The target was the trimeric autotransporter adhesin YadA-like C-terminal membrane anchor domain-containing protein from Bartonella.

Target sequence: MKFETLSYVVEDVRKEARQAAAIGLAVSSLRYYDIPGSLSVSFGTGTWRSQSAIAFGAGYTSEDGNIRSNISVTSAGGHWGVGAGVTLRLR

Starting minibinder sequence: SKEEVRKYKKLLKKLLDLIEEAKEVVAILKQRVKEHEAAGGHGLGDAANLKAIIATMEQMIKNNKKPAKIIEEILEEAKANS

Predicted complex (target, then binder):
């Protein structure tokens, strides 16, 4: 009983860690064009120790090139995540 | 018992192996952050997302020291009683 509780905790942490790794690998594979006025879509995938994740991203660069934004969506193990970023060029 | 010692030893090894595995992935992701930062532009947004994932993994590594310590104490008690 005590062992079974600890064993469950260890396996749960293991799965969560491997899912996080797969998500990171998938997101890290996304790339966007930064040509002024461009809209890009990107797809990435990651796998780590039999856990898999996919990522989709869209990126936009403004016509003057001074604003860059992106949004990405991830899926792993039936869970979804969203990330977004904006970068402003000030000079 | 000797069977209990064997079971907890296996569990501890599994947990320590997981910690090392997670450290390996953190190193890979940190290198990917450098690549995204060097790319600039949209890469900075994805680098920030990766940094958040890395921070989560580093916290999981830290938090797993507690269960590892508990298992070590159980093993030491089992050895003292055998």
């Amino acid at each position: 009983m005590k062992f079974e509780t600890l064993s469950y905790v260890v396996e749960d942490v293991r799965k969560e860690a491997r899912q996080a790794a797969a998500i990171g690998l998938a997101v890290s594979s996304l790339r966007y064009y930064d040509i002024p006025g461009s809209l890009s879509v990107s797809f990435g995938t990651g796998t780590w120790r039999s856990q898999s994740a996919i990522a989709f991203g869209a990126g936009y660069t403004s016509e003057d090139g001074n604003i860059r934004s992106n949004i990405s969506v991830t899926s792993a193990g039936g869970h979804w995540g969203v990330g977004a970023g904006v970068t402003l060029r000030l000079r | 018992s000797k069977e209990e010692v064997r079971k907890y030893k296996k569990l501890l090894k599994k947990l320590l192996d997981l910690i090392e595995e997670a450290k390996e992935v953190v190193a890979i992701l940190k290198q990917r952050v450098k690549e995204h930062e060097a790319a600039g532009g949209h890469g900075l947004g994805d680098a920030a997302n990766l940094k958040a994932i890395i921070a989560t993994m580093e916290q999981m590594i830290k938090n797993n020291k507690k269960p590892a310590k508990i298992i070590e104490e159980i093993l030491e008690e089992a050895k003292a009683n055998s």

All structures and effects described here were predicted by computation, and none was tested in an experiment.

## Mutant 1: K14Y/E21D

K14Y/E21D, in the binder's first helix, was predicted to destabilize the complex strongly. Lys14 had formed a salt bridge with target Glu11, while Glu21 had paired with target Arg18 and hydrogen-bonded to Trp48. The mutant could not be placed reliably on the target. The shorter aspartate may have fallen short of its partners, but its effect could not be separated from that of the tyrosine. The starting design remained the baseline.

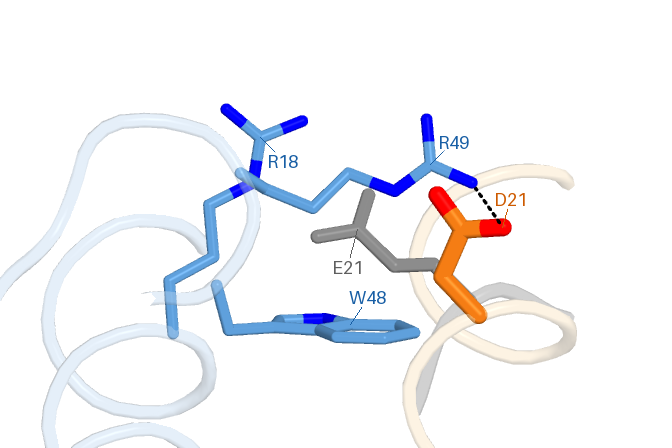
E21D near Arg18, Trp48 and Arg49, with the old side chain in gray, the new one in orange and these target residues in blue. These views use one predicted model apiece and draw its polar contacts as dashes; the text follows the consensus of the predictions, so the two can differ.

## Mutant 2: D46V

D46V, in the second helix, was predicted to stabilize the complex substantially. Asp46 had only grazed target Leu30, Tyr32 and Asn70, whereas valine rested against Tyr32. Elsewhere, binder Ile71 gained contact with target Leu6. A small nonpolar side chain probably suited the aromatic surface better than a carboxylate, which is costly to withdraw from water. This mutant became the baseline.

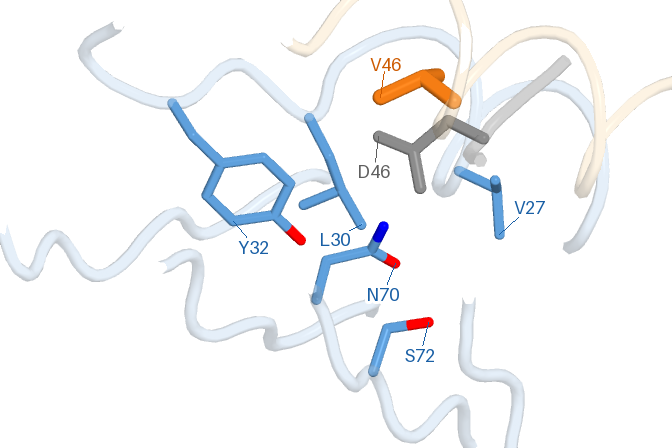
D46V with target Val27, Leu30, Tyr32, Asn70 and Ser72.

## Mutant 3: I53Y

For I53Y, also in the second helix, the prediction was a less stable complex. Ile53 had lain against target Gly24 and Val27, and tyrosine met Ile23 instead. Binder Tyr8 gained contact with target Leu6, but binder Met60 parted from target Glu16. Glycine lets a neighboring helix approach closely, so there may have been too little room for a ring. Isoleucine was retained.

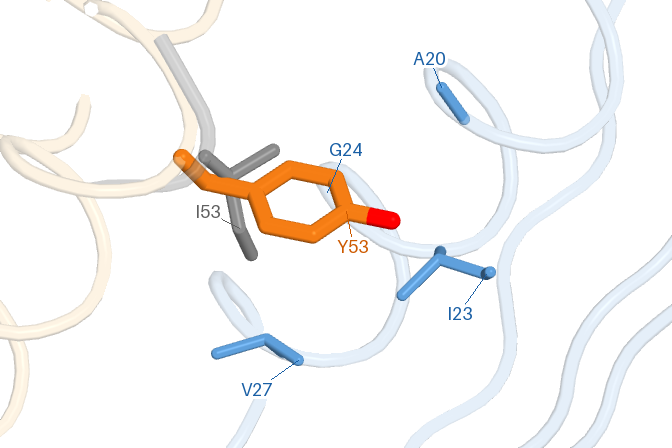
I53Y beside target Ala20, Ile23, Gly24 and Val27.

## Mutant 4: I28V/H36S

The first-helix pair I28V/H36S was predicted to destabilize the complex and was not kept. His36 had hydrogen-bonded to the backbone of target Ser28 and leaned against Arg31, while serine made no lasting contact. Binder position 28 only brushed the target with either side chain, and binder Met57 lost contact with target Ala21. Removal of the histidine seemed the likelier cause, although it was not tested alone.

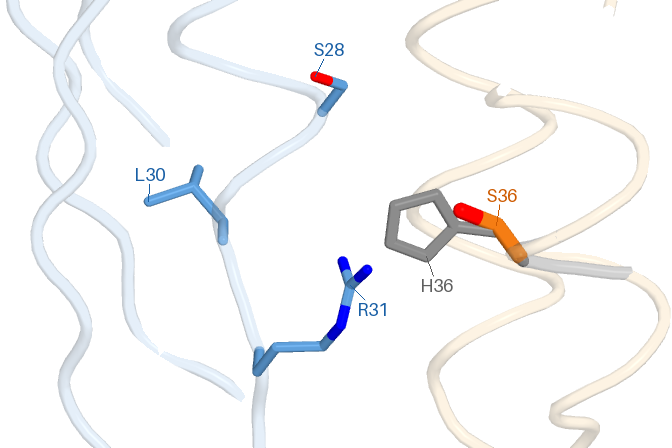
H36S with target Ser28, Leu30 and Arg31.

## Mutant 5: P67L/I74S

Together, P67L/I74S in the second helix were predicted to stabilize the complex. Leu67 settled against target Val9, which proline had scarcely reached, although binder Met60 lost contact with target Ala17. Position 74 stayed at the margin, near target Leu6. Leucine plausibly added nonpolar contact and restored a backbone amide for helical hydrogen bonding, but the gain could be assigned only to the pair. Both substitutions entered the baseline.

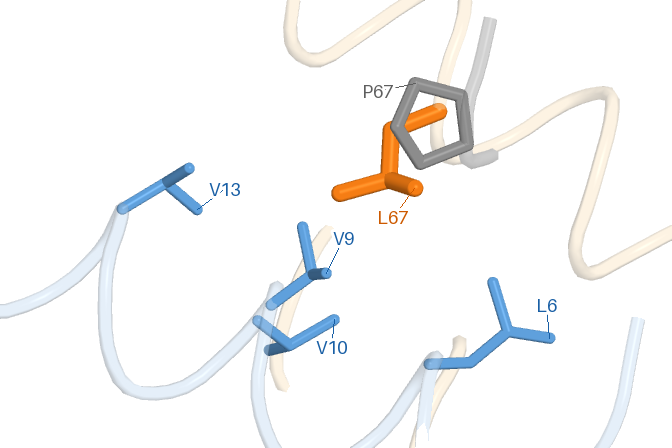
P67L alongside target Leu6, Val9, Val10 and Val13.

## Mutant 6: K7R

K7R left the predicted stability essentially unchanged and was not adopted. At this site early in the first helix, both lysine and arginine lay against target Phe3, suggesting that either long, basic side chain could cover the ring. Binder Leu15 lost its contact with target Val10 at no evident cost.

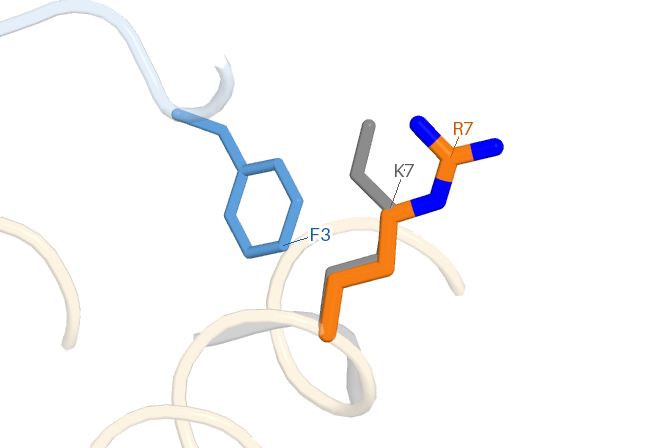
K7R next to target Phe3.

## Mutant 7: E24D

E24D, in the first helix, was predicted to be about neutral. Glu24 had touched target Trp48, and the shorter aspartate kept the charge but had no persistent partner. That contact therefore appeared to contribute little. The baseline was unchanged.

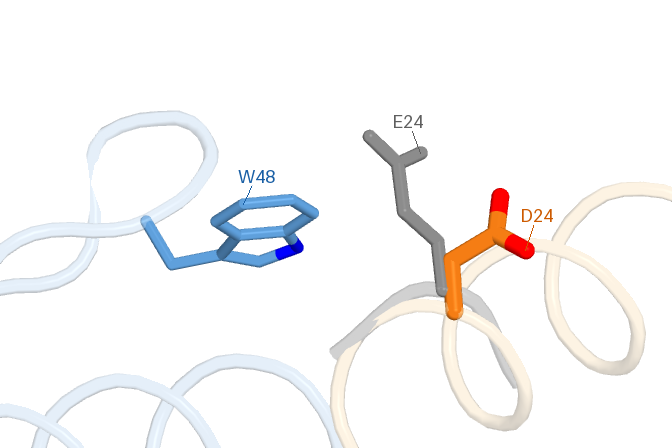
E24D and target Trp48.

## Mutant 8: I70M

The second-helix substitution I70M was predicted neither to stabilize nor to destabilize the complex appreciably. Ile70 had only skimmed target Leu6, and methionine did not engage the target consistently. The position seemed too peripheral for this nonpolar exchange to matter, and isoleucine stayed.

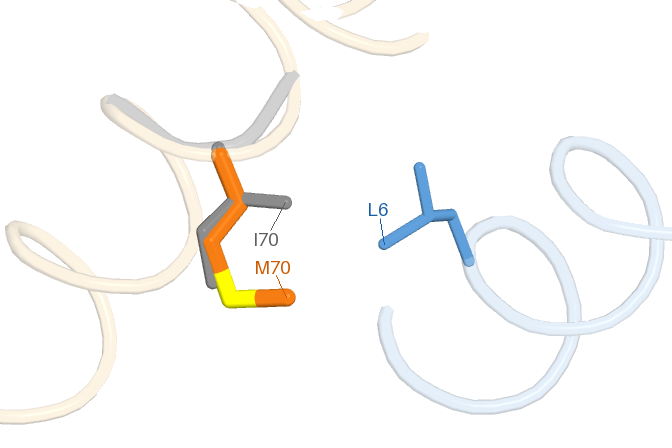
I70M shown with target Leu6.

## Mutant 9: Y8E/E21H

Y8E/E21H was predicted to destabilize the complex severely and was discarded. In the first helix, Tyr8 had covered target Phe3 and hydrogen-bonded to the backbone of Met1 and Phe3, while Glu21 had engaged target Arg18, Trp48 and Arg49. No dependable binding arrangement emerged for the mutant. Both mutants lacking Glu21 thus fared badly, consistent with a need for a long acidic side chain near the arginines, though each carried a second substitution.

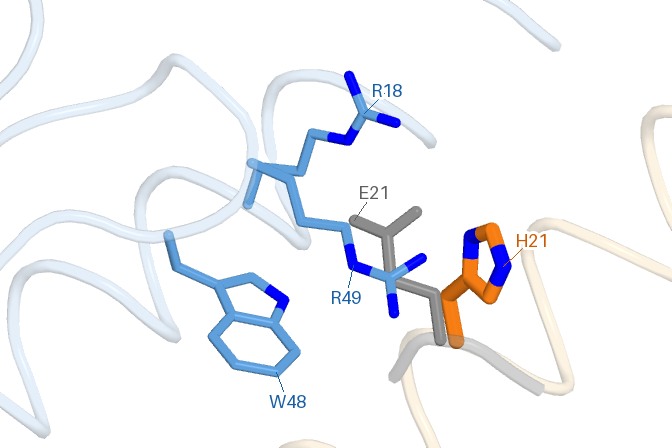
E21H with target Arg18, Trp48 and Arg49.

## Mutant 10: L50W

L50W, in the second helix, was predicted to destabilize the complex. Leu50 had fitted against target Gly24, Val27 and Ser28. Tryptophan gave up Gly24, reached Arg31 and hydrogen-bonded to the Val27 backbone. Binder Arg32 traded its packing against target Ser28 for new hydrogen bonds, and binder Glu21 lost its hold on target Trp48. The bulky indole may have shifted the binder enough to outweigh the added bonds. The baseline kept leucine.

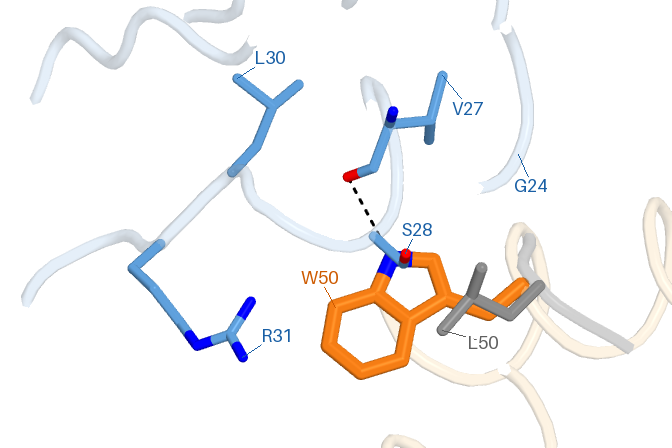
L50W among target Gly24, Val27, Ser28, Leu30 and Arg31.

## Mutant 11: L11K/V46A/I71Q

With L11K/V46A/I71Q, a large destabilization was predicted, and the baseline stood. Leu11 in the first helix had nestled among target Phe3, Leu6, Ser7 and Val10. In the second helix, Val46 had met target Tyr32, and Ile71 had met target Leu6. The mutant's placement was too uncertain to define new contacts. Putting charged and polar groups on a largely hydrophobic patch probably contributed, as might shortening Val46, but the individual effects were unresolved.

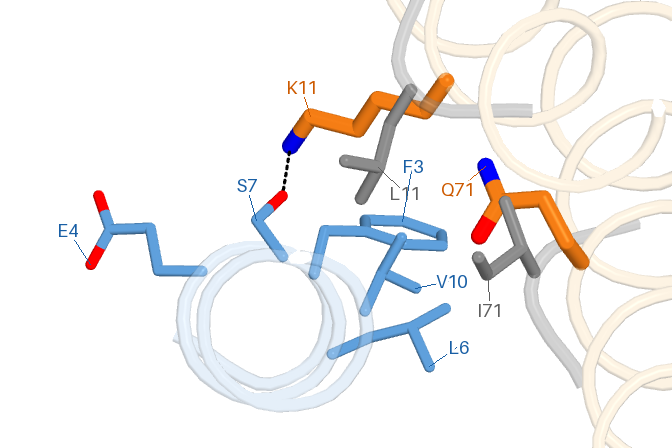
L11K/I71Q with target Phe3, Glu4, Leu6, Ser7 and Val10.

## Mutant 12: Y8V/Q31K

Y8V/Q31K, in the first helix, had little effect on predicted stability and was not carried forward. Valine still touched target Phe3 but lacked the hydrogen bonds from Tyr8 to the target backbone. Neither side chain at position 31 engaged the target. Binder Leu18 and Met60 gained contact with target Ala17, while binder Leu15 left target Val10. The tyrosine's hydrogen bonds appeared dispensable, at least in this combination.

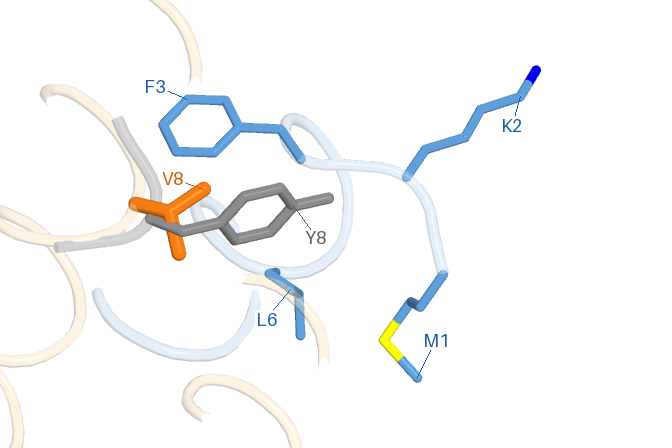
Y8V near target Met1, Lys2, Phe3 and Leu6.

## Mutant 13: K14E/A22T/I53T

The triple substitution K14E/A22T/I53T was predicted to stabilize the complex. Lys14 had contacted target Val10 and paired with Glu11, but it also sat near the positive charge of target Arg14. Glu14 formed a salt bridge with that arginine instead. Thr22 in the first helix lightly touched target Ala17, and binder Met60 regained contact with the same alanine. Thr53 only grazed target Ala20 and Gly24, giving up the closer fit of isoleucine. Turning repulsion into attraction was a plausible source of the gain, although no mutant isolated it. All three substitutions joined the baseline.

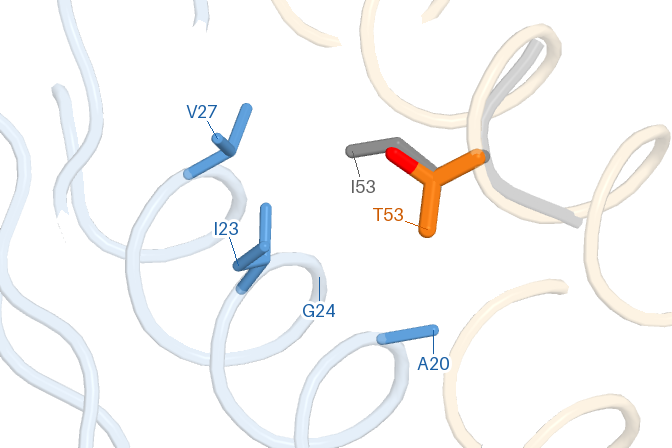
I53T with target Ala20, Ile23, Gly24 and Val27.

## Mutant 14: Y8F/E14F/G41P

Y8F/E14F/G41P was predicted to destabilize the complex greatly and was set aside. Phe8 contacted target Phe3 and Leu6 without the tyrosine's hydrogen bonds, and Phe14 lay against target Val10 and Arg14 without a salt bridge. Pro41, in the binder's loop, gained a backbone hydrogen bond to target Arg68, while binder Ile28 lost contact with target Trp48. The missing charge pair or a stiffer loop could have outweighed the new contacts.

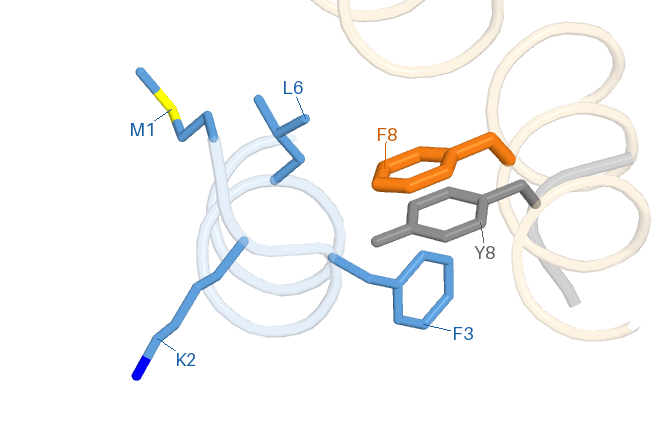
Y8F beside target Met1, Lys2, Phe3 and Leu6.

## Mutant 15: H36Y/H42N/L50W

H36Y/H42N/L50W lowered the predicted stability of the complex, leaving the baseline in place. His42, at the start of the second helix, had contacted target Tyr32, Asp34, Gly59, Tyr60 and Arg68 and hydrogen-bonded to Thr61. Asparagine maintained none of these interactions. Tyr36 lacked the hydrogen bond to the backbone of target Ser28, and Trp50 again exchanged target Gly24 for Arg31. Because L50W had been unfavorable alone, the cost of replacing either histidine remained uncertain.

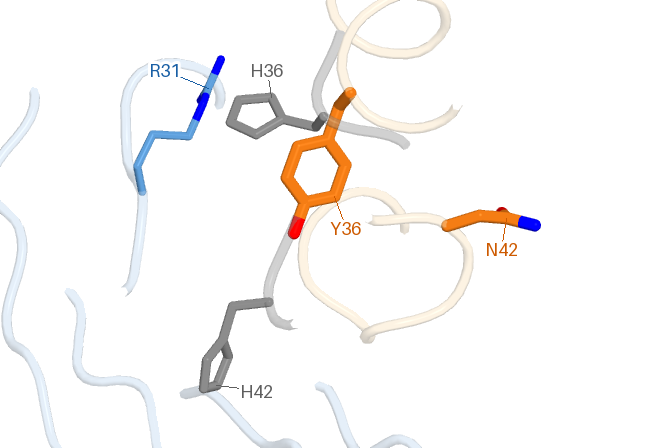
H42N/H36Y near target Arg31, with the old binder superimposed on the new pose.

## Mutant 16: K7T/Y8L/T22K

The first-helix combination K7T/Y8L/T22K was predicted to destabilize the complex strongly and was rejected. Thr7 and Leu8 both still touched target Phe3, though the Tyr8 hydrogen bonds were gone, and Lys22 lay against target Ala17. Binder Leu11, Met60 and Asn64 lost contact with target Phe3, Ala17 and Val13, respectively. Since valine had been tolerated at position 8, the missing hydrogen bonds seemed an incomplete explanation. A long, charged side chain at position 22 may have disturbed the neighboring nonpolar contacts.

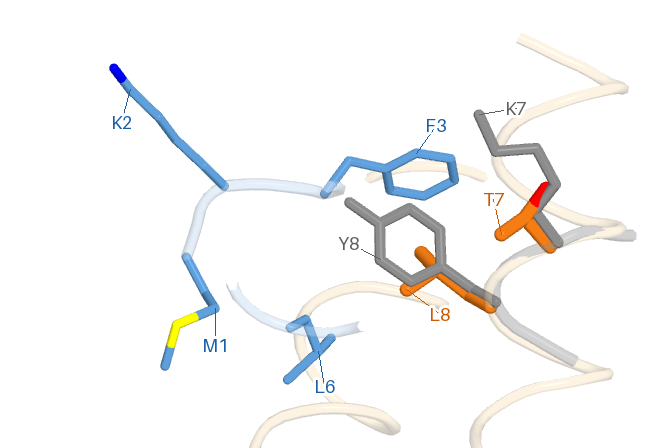
K7T/Y8L with target Met1, Lys2, Phe3 and Leu6.

## Final design and target preferences

Mutant 13 was the best design overall. It carried K14E/A22T/D46V/I53T/P67L/I74S relative to the start and was predicted to form a far more stable complex.

Final sequence: SKEEVRKYKKLLKELLDLIEETKEVVAILKQRVKEHEAAGGHGLGVAANLKATIATMEQMIKNNKKLAKIIEESLEEAKANS

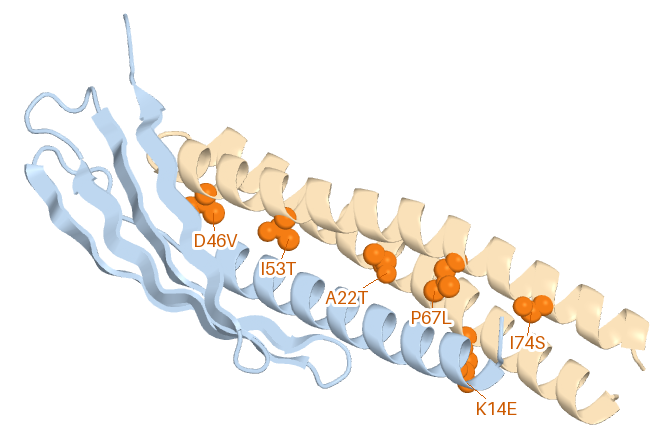
The whole final complex, with the target in pale blue, the binder in pale orange and side chains that differ from the start as orange spheres.

The predictions favored a nonpolar binder face running along the target helix from Phe3 to Ser28. Binder Leu11, Leu15, Leu18, Val25 and Leu29 supplied it from the first helix, and Leu50, Met57, Met60, Leu67 and Ile71 from the second. The clearest single preference was for valine over aspartate at binder position 46, beside target Tyr32.

Around this face, the favored designs placed binder Glu14 opposite target Arg14, and binder Glu21 opposite target Arg18, Trp48 and Arg49. They also kept the hydrogen-bonding binder residues His36 and His42, although support for all four positions came from combined substitutions. Conservative changes at binder positions 7, 24 and 70 made little difference, and tyrosine or valine at position 8 could cover target Phe3.

The predictions disfavored large aromatic side chains at binder positions 50 and 53, near target Gly24. With less certainty, they also argued against replacing Glu21, putting an aromatic residue at position 14, or introducing lysine at positions 11 and 22, where the binder faced mostly nonpolar target surface.